# Antibody Fv design against an Enterobacterales excisionase

The target is an excisionase from Enterobacterales, or possibly one domain of it. The site is a largely helical surface, flanked by loops, that mixes basic and aromatic side chains.

Target sequence: MDDILLTSDLTSRYKISRKTLWSWQSTETMPRGFAKPFPAPDFPGNPNRWKSESVKEWEGVKQPIN

Starting Fv: VH: EVKLEESGGGLVQPGGSMKLSCATSGFTSDAVLMDWVRQSPEKGLEWVAEIQDKIRSYATYYAESVKGRFTISRDDSKRRVYLQMNTLRAEDTGIYYCTGGTILDGEYEYWGQGTLVTVSA VL: DVVMTQTPLSLPVSLGNQASISCRSSQSLVDSYGNNMLHWYLQKPGQSPKLLIYKASNRASGVPDRFSGSGSGTDFTLKISRVEAEDLGVYFCSQDLGDYLTFGSGTKLEIK

Here is the predicted structure of the unmutated complex.
Amino acid sequence: MDDILLTSDLTSRYKISRKTLWSWQSTETMPRGFAKPFPAPDFPGNPNRWKSESVKEWEGVKQPIN
Amino acid sequence: EVKLEESGGGLVQPGGSMKLSCATSGFTSDAVLMDWVRQSPEKGLEWVAEIQDKIRSYATYYAESVKGRFTISRDDSKRRVYLQMNTLRAEDTGIYYCTGGTILDGEYEYWGQGTLVTVSA
Amino acid sequence: DVVMTQTPLSLPVSLGNQASISCRSSQSLVDSYGNNMLHWYLQKPGQSPKLLIYKASNRASGVPDRFSGSGSGTDFTLKISRVEAEDLGVYFCSQDLGDYLTFGSGTKLEIK
């Protein structure tokens, strides 16, 4: 599906703060154990918008052996 | 040392406009969120707006009470954050703080000293 | 909207005595990491707020160990084991679970 997700949809989806979601979006700030940062918005702007597919693809990434 | 300093407050009539500025210095990384929080005797502390860094596409967020009237922006080359306030109402009266910090979820680590905005006929 | 209720609104205290301030939220503040997204600030007279306790129980840098935070879910407490003159001011709790931040109305700590 091509549903669009906003930041508020993502904080609700993951039950996290906006600042936590902010931290996920860069390799410099993401939690130890993430294989890759949370994806950049498919449509940057005010508001930023993500395709549901991009978010689900990130959710499906398995942790590599470190 | 991180330092935040607000300016641009003053007296304005209802329906008027005002632009606040926050000079920032001392951050060791560009990965910094910046917020405006206001304080009034009647409503206490209220979050107003947030702007995120370049990596996060300068994402902006607004409290419902100011959405459509206020615009947060930043100029990294000048190390400044701005709050453009339009269609001001008496309820916007208060001390406006620039606040921000490094990644400590949900907490405002650094605060400026505030600038007073008075909206009165 | 998450409503933050602080009690008492005013707390007179003798220097050297313990003070205890309550903060209650209208919704659970527990995030997916198990953190309580509840924070405490102190605003001394004539100053801006300063972070005191984050995530319910963690002292911010430079905060004396006479300050302690406790609680979980919807009920939280800030304790000052022995009040000093520099602790006087208004204490605010706040929450930021989700995408909105809200603050309590404040508790004024003052000399009895």

Numbering is sequential along each chain rather than following an antibody scheme. Binder residues are labelled heavy or light, and unlabelled residues belong to the target. All structures and outcomes are computed, and none is confirmed by experiment.

In the starting model, heavy CDR-H1, H2 and H3 converge on Trp22, and heavy Glu50 forms a salt bridge with Arg18. Light CDR-L1 and L3 run along the backbone from Tyr14 to Arg18. Each candidate is made from, and compared with, the best design so far, called the baseline.

## 1. Heavy Ile103→Asn / light Tyr33→Leu

With these mutations, the binder is predicted to hold the target more tightly. Light Tyr33 packs on Thr20 and Trp24 and hydrogen-bonds to the latter. Leucine gives up that bond and settles against Trp24, Pro31, Phe34 and Ile65, a hydrophobic patch that plausibly suits it. Heavy Asn103 only grazes Trp22, where isoleucine packs. Neither mutation can be credited alone, and both enter the baseline.

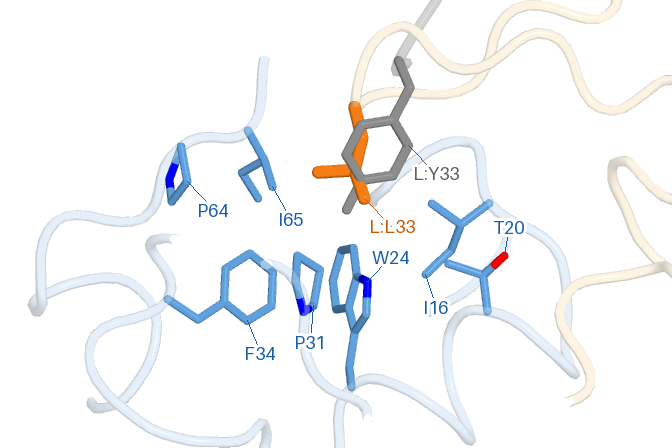
Light Tyr33→Leu, with the old side chain gray, the new one orange, and target residues including Trp24, Pro31, Phe34 and Ile65 blue. Dashes in these pictures mark polar contacts in a single prediction; some don't hold up in repeat predictions, and the text doesn't count them.

## 2. Heavy Ala59→Ser / light Asp96→Asn

The sequence containing this pair is predicted to bind more loosely. Heavy Ser59 adds hydrogen bonds to Asn48 and the Gly45 backbone, which alanine merely approaches. Light Asn96 removes a negative charge near Lys19, and light Asp99 loses a salt bridge to Arg18. Poorer charge pairing may outweigh the new bonds. The pair is dropped.

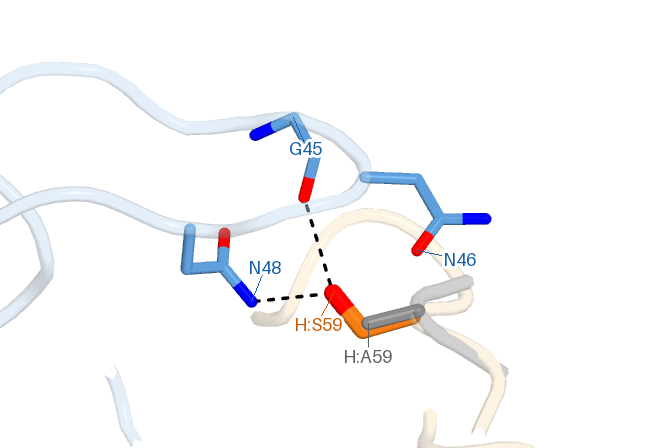
Heavy Ala59→Ser beside Gly45, Asn46 and Asn48.

## 3. Light Asp99→Trp

This mutation is likely a wash. The aspartate's Thr11 hydrogen bond and Arg18 salt bridge give way to ring packing on Thr7, Ser8 and Arg18, while the backbone bond to Arg18 survives. Packing seems to repay the lost polar contacts, and the baseline stays as it is.

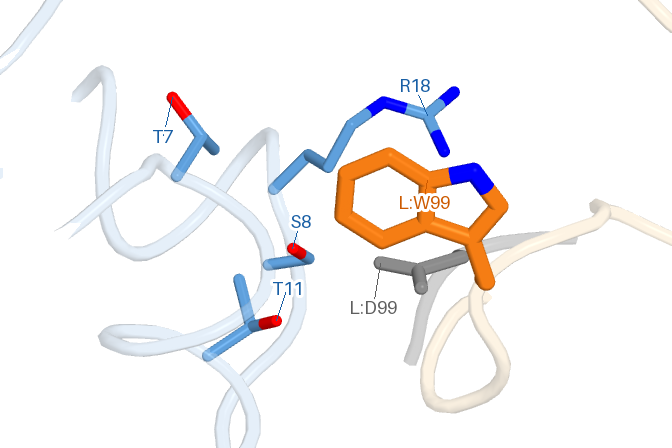
Light Asp99→Trp with Thr7, Ser8, Thr11 and Arg18.

## 4. Heavy Leu104→Tyr

Tyrosine here likely leaves complex formation unaffected. This CDR-H3 position trades packing on Lys19 for packing on Trp22, Ser23 and Thr29. The broader contact brings no evident gain, and leucine is retained.

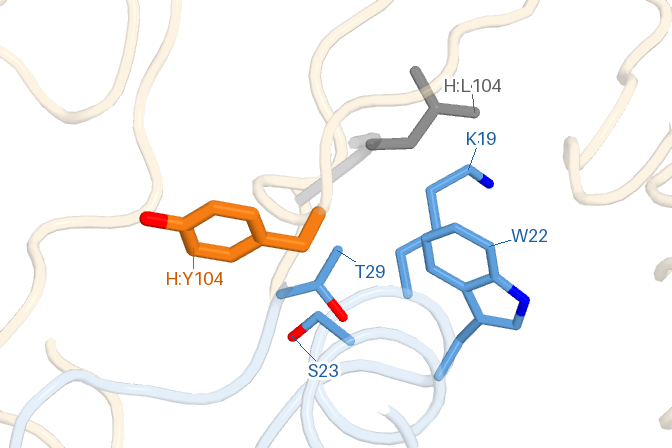
Heavy Leu104→Tyr among Lys19, Trp22, Ser23 and Thr29.

## 5. Heavy Ile55→Trp / light Ser32→Phe

Carrying both mutations, the Fv is expected to bind much like the baseline. Light Ser32 hydrogen-bonds with Tyr14, Lys15 and Asn66, whereas phenylalanine packs on Tyr14, Trp24 and Ile65, perhaps an even exchange. Heavy Ile55 skims Pro44, and tryptophan finds no lasting partner. Neither is kept.

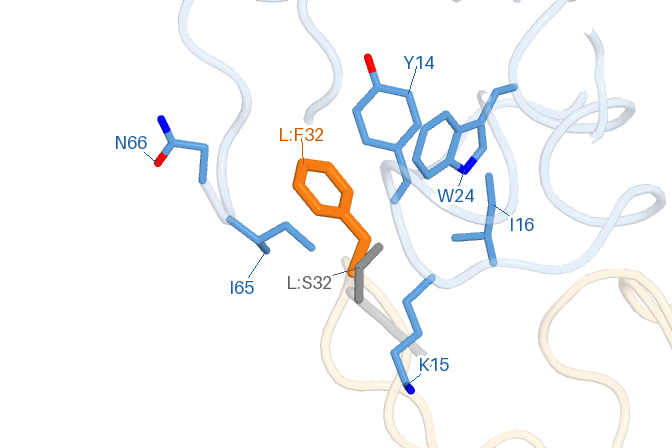
Light Ser32→Phe near Tyr14, Lys15, Trp24, Ile65 and Asn66.

## 6. Heavy Gly101→Phe

The sequence with this mutation binds more tightly in the prediction. Glycine at this CDR-H3 position makes no steady contact, while phenylalanine packs on Lys19 and Trp22. The ring probably fills vacant space between lysine's hydrocarbon stem and the indole. Heavy Gln52 and Arg56 also regain contacts with Trp22, although heavy Asp35 and Glu50 lose salt bridges to Lys19. This becomes the baseline.

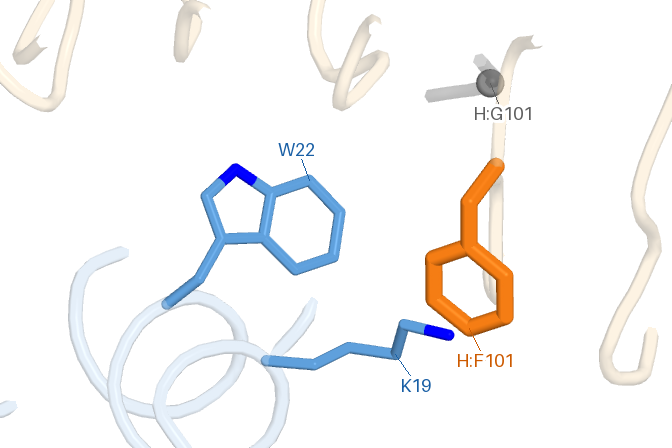
Heavy Gly101→Phe against Lys19 and Trp22.

## 7. Heavy Ala31→Asn / heavy Phe101→Tyr / light Leu33→Ile

Together these likely make no difference. Heavy Tyr101 preserves the packing on Lys19 and Trp22, and heavy Asn31 is as peripheral as alanine. Light Ile33 keeps leucine's Ile65 contact and adds Pro31 and Phe34. The similar side chains appear to do similar jobs, and the baseline stands.

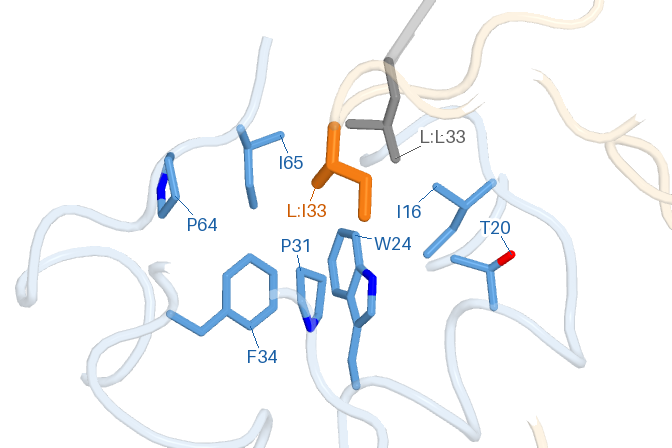
Light Leu33→Ile beside Trp24, Pro31, Phe34 and Ile65.

## 8. Heavy Asn103→Thr

This substitution likely has no bearing on complex formation. In the baseline, heavy Asn103 packs on Thr29 and hydrogen-bonds to its backbone. Threonine only brushes Thr29 and Trp22, suggesting that those contacts contribute little. Asparagine stays.

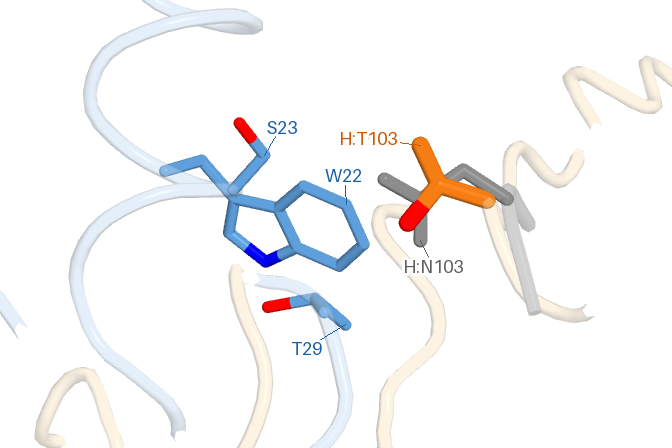
Heavy Asn103→Thr near Trp22, Ser23 and Thr29.

## 9. Heavy Ser57→Asn

On this binder, the mutation leaves predicted binding level with the baseline. Serine sits loosely beside Pro41, Pro44 and Asn48, and the longer asparagine reaches Gly45. That modest loop contact seems insufficient to matter, and the candidate is set aside.

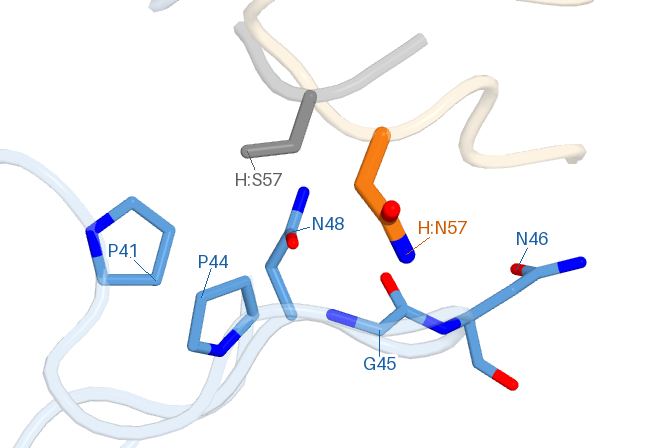
Heavy Ser57→Asn alongside Pro41, Pro44, Gly45 and Asn48.

## 10. Heavy Gln52→Gly / heavy Asn103→Val / light Leu97→Tyr

The sequence containing all three binds with unchanged predicted strength. Heavy Gly52 gives up packing on Trp22, and heavy Val103 touches Thr29 without the hydrogen bond. Light Tyr97 extends leucine's Ile16 packing to Lys15 and Ser17 and bonds to the Lys15 backbone. Gains and losses may cancel, and none is carried forward.

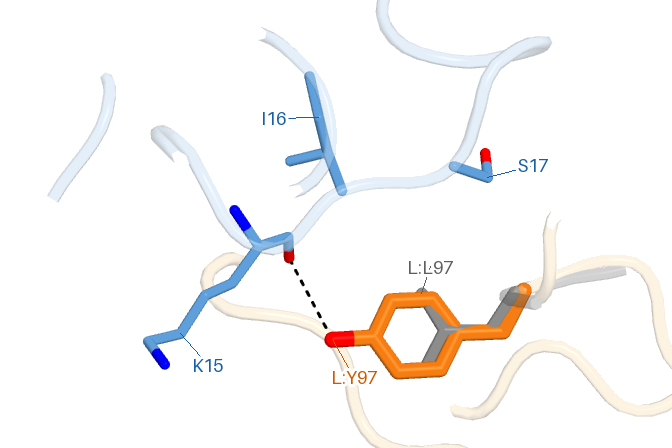
Light Leu97→Tyr along Lys15, Ile16 and Ser17.

## 11. Heavy Glu50→Lys / light Asp31→Trp

This pair is likely a major setback. No reliable bound structure emerges, so the new contacts are unknown. Heavy Lys50 replaces Arg18's salt-bridge partner with a like charge, which could repel it. Light Trp31 adds bulk where aspartate just skirts Lys15, Ile16 and Thr20. Either could be responsible, and both are discarded.

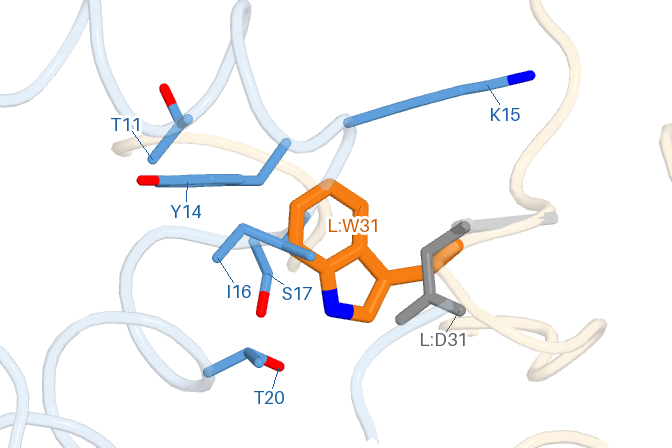
Light Asp31→Trp, laid onto the earlier design's pose near Lys15, Ile16 and Thr20.

## 12. Heavy Arg56→Gln

Glutamine here likely neither helps nor hinders complex formation. Arginine's hydrogen bonds to Thr29 and the Trp22 backbone disappear, but glutamine still packs on Trp22, keeps the backbone bond to Asn48 and bonds to Gln25. Heavy Asp35 and Glu50 regain salt bridges to Lys19. The positive charge appears dispensable, though the baseline keeps arginine.

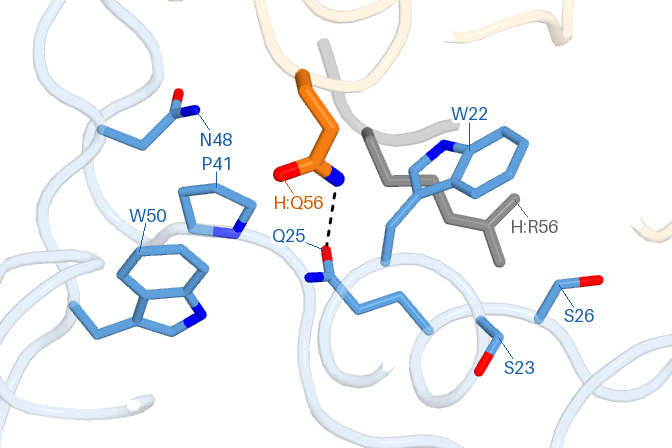
Heavy Arg56→Gln with Trp22, Gln25 and Asn48.

## 13. Heavy Ser57→Asn / light Met37→Leu / light Asp99→Trp

With this combination, the Fv is predicted to bind more tightly. Heavy Asn57 hydrogen-bonds to Asn48, which serine only approaches. Light Trp99 retains the backbone bond to Arg18 and adds packing on Thr7, Ser8 and Arg18. Light Leu37, like methionine, scarcely reaches the target.

Heavy Asn57 and light Trp99 each look neutral alone, the latter on an earlier baseline, and light Leu37 is not tested separately. The gain therefore belongs to the set, which becomes the baseline.

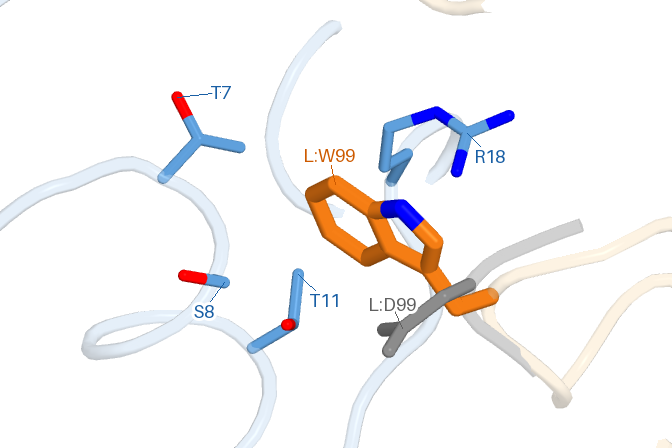
Light Asp99→Trp next to Thr7, Ser8, Thr11 and Arg18.

## 14. Heavy Arg56→Glu / light Leu97→Gln

The sequence bearing these mutations is expected to bind more loosely. Heavy Glu56 contacts Gln25 and keeps the backbone bond to Asn48, but leaves Trp22 and Thr29. Light Gln97 loses leucine's packing on Ile16. The tolerated heavy Gln56 and light Tyr97 preserve packing on Trp22 and Ile16 respectively, so losing it may be the cost here. The baseline is unchanged.

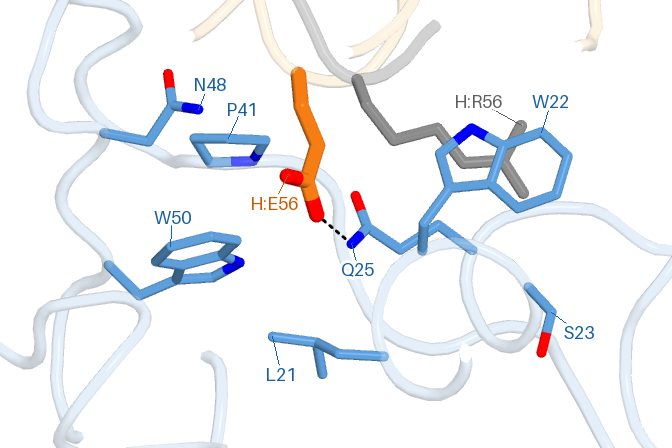
Heavy Arg56→Glu near Trp22, Gln25 and Asn48.

## 15. Heavy Tyr58→Leu / heavy Phe101→Ile / light Leu33→Tyr

These mutations are likely a large step backward. Heavy Ile101 still packs on Lys19 but misses Trp22, and nearby heavy Asn103 loses Thr29. Light Tyr33 restores the Trp24 hydrogen bond while packing on Trp24 and Ile65, and heavy Leu58 loses a marginal contact with Asn46. The missing ring at heavy 101 is a plausible cause, but it is not isolated. All three are dropped.

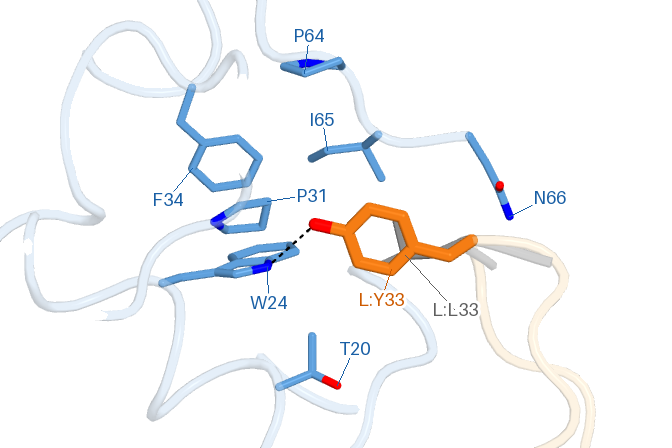
Light Leu33→Tyr beside Trp24, Pro31, Phe34 and Ile65.

## 16. Heavy Glu50→His / light Asp31→Tyr

This pair likely disfavors complex formation strongly, and no dependable pose is found. Histidine cannot replace an acid opposite Arg18, and tyrosine may crowd the region around Lys15 and Ile16. As in candidate 11, two acids are removed together, so their effects cannot be separated. Neither mutation is kept.

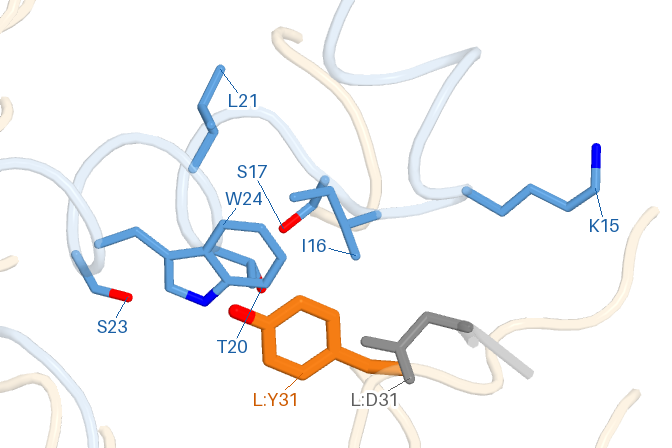
Light Asp31→Tyr, placed on the earlier design's pose near Lys15, Ile16, Ser17 and Thr20.

## 17. Heavy Glu50→Ser / heavy Phe101→Tyr

On this binder, the pair weakens predicted binding. Heavy Ser50 hardly reaches Arg18, so the salt bridge is gone, while heavy Tyr101 packs on Lys19 and Trp22 as phenylalanine does. Because that tyrosine is tolerated in candidate 7, the lost acid is the likelier cause. The baseline stands.

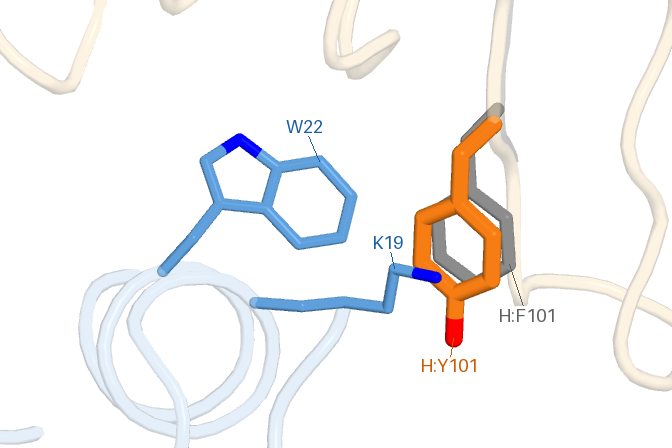
Heavy Phe101→Tyr with Lys19 and Trp22.

## 18. Heavy Phe101→Tyr / light Tyr100→Asp

The sequence containing these mutations is predicted to bind about as tightly as the baseline. Heavy Tyr101 again preserves the ring contacts, and neither residue at light 100 steadily touches the target. Heavy Glu109 gains a salt bridge to Lys19, perhaps offsetting the packing that heavy Asn103 and Leu104 lose on Thr29. The pair is not adopted.

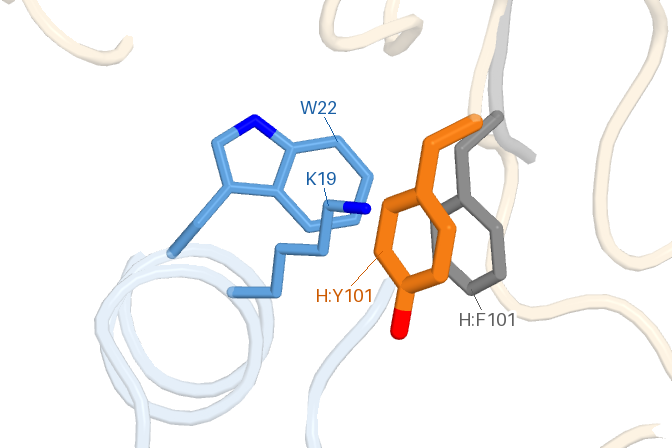
Heavy Phe101→Tyr next to Lys19 and Trp22.

## Overall best design

Candidate 13 is the best design, with a confidently modelled interface and much stronger predicted binding than the start. It carries heavy Ser57→Asn / Gly101→Phe / Ile103→Asn and light Tyr33→Leu / Met37→Leu / Asp99→Trp.

Final Fv: VH: EVKLEESGGGLVQPGGSMKLSCATSGFTSDAVLMDWVRQSPEKGLEWVAEIQDKIRNYATYYAESVKGRFTISRDDSKRRVYLQMNTLRAEDTGIYYCTGFTNLDGEYEYWGQGTLVTVSA VL: DVVMTQTPLSLPVSLGNQASISCRSSQSLVDSLGNNLLHWYLQKPGQSPKLLIYKASNRASGVPDRFSGSGSGTDFTLKISRVEAEDLGVYFCSQDLGWYLTFGSGTKLEIK

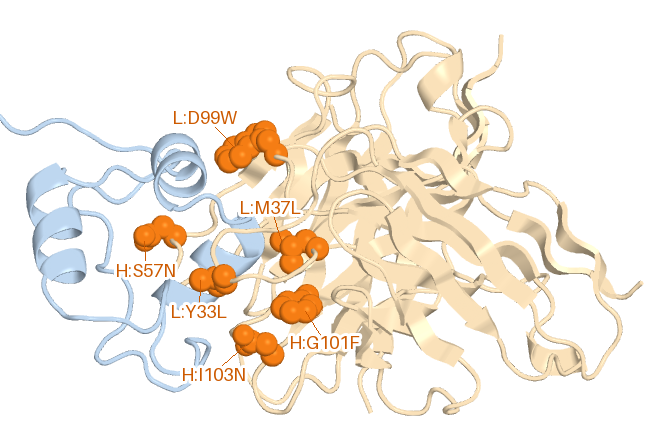
The whole final complex, with the target pale blue, the binder pale orange and side chains that differ from the start as orange spheres.

## What this target wants from a binder

The predictions favor a binder centered on Arg18, Lys19 and Trp22. The clearest preference is an aromatic ring at heavy 101, phenylalanine or tyrosine, covering Lys19 and Trp22. Heavy Leu33, Gln52, Asp53 and Arg56 also surround Trp22, with glutamine acceptable at heavy 56. Arg18 appears to want an acid at heavy 50, since every candidate replacing it fares worse, though always alongside another mutation.

Around this core, the models favor leucine or isoleucine at light 33 near Ile65, and a side chain at light 97 that packs on Ile16. Light Trp99 against Thr7, Ser8 and Arg18 is favored in combination with heavy Asn57 and light Leu37. Heavy 103 and 104 tolerate some variety, and extra contacts at the edges do not reliably help.

The predictions argue against removing the heavy 50 acid or the heavy 101 ring. Bulky aromatics at light 31, glutamate at heavy 56, glutamine at light 97 and loss of light Asp96 near Lys19 are also suspect, although each appears only in combined mutations.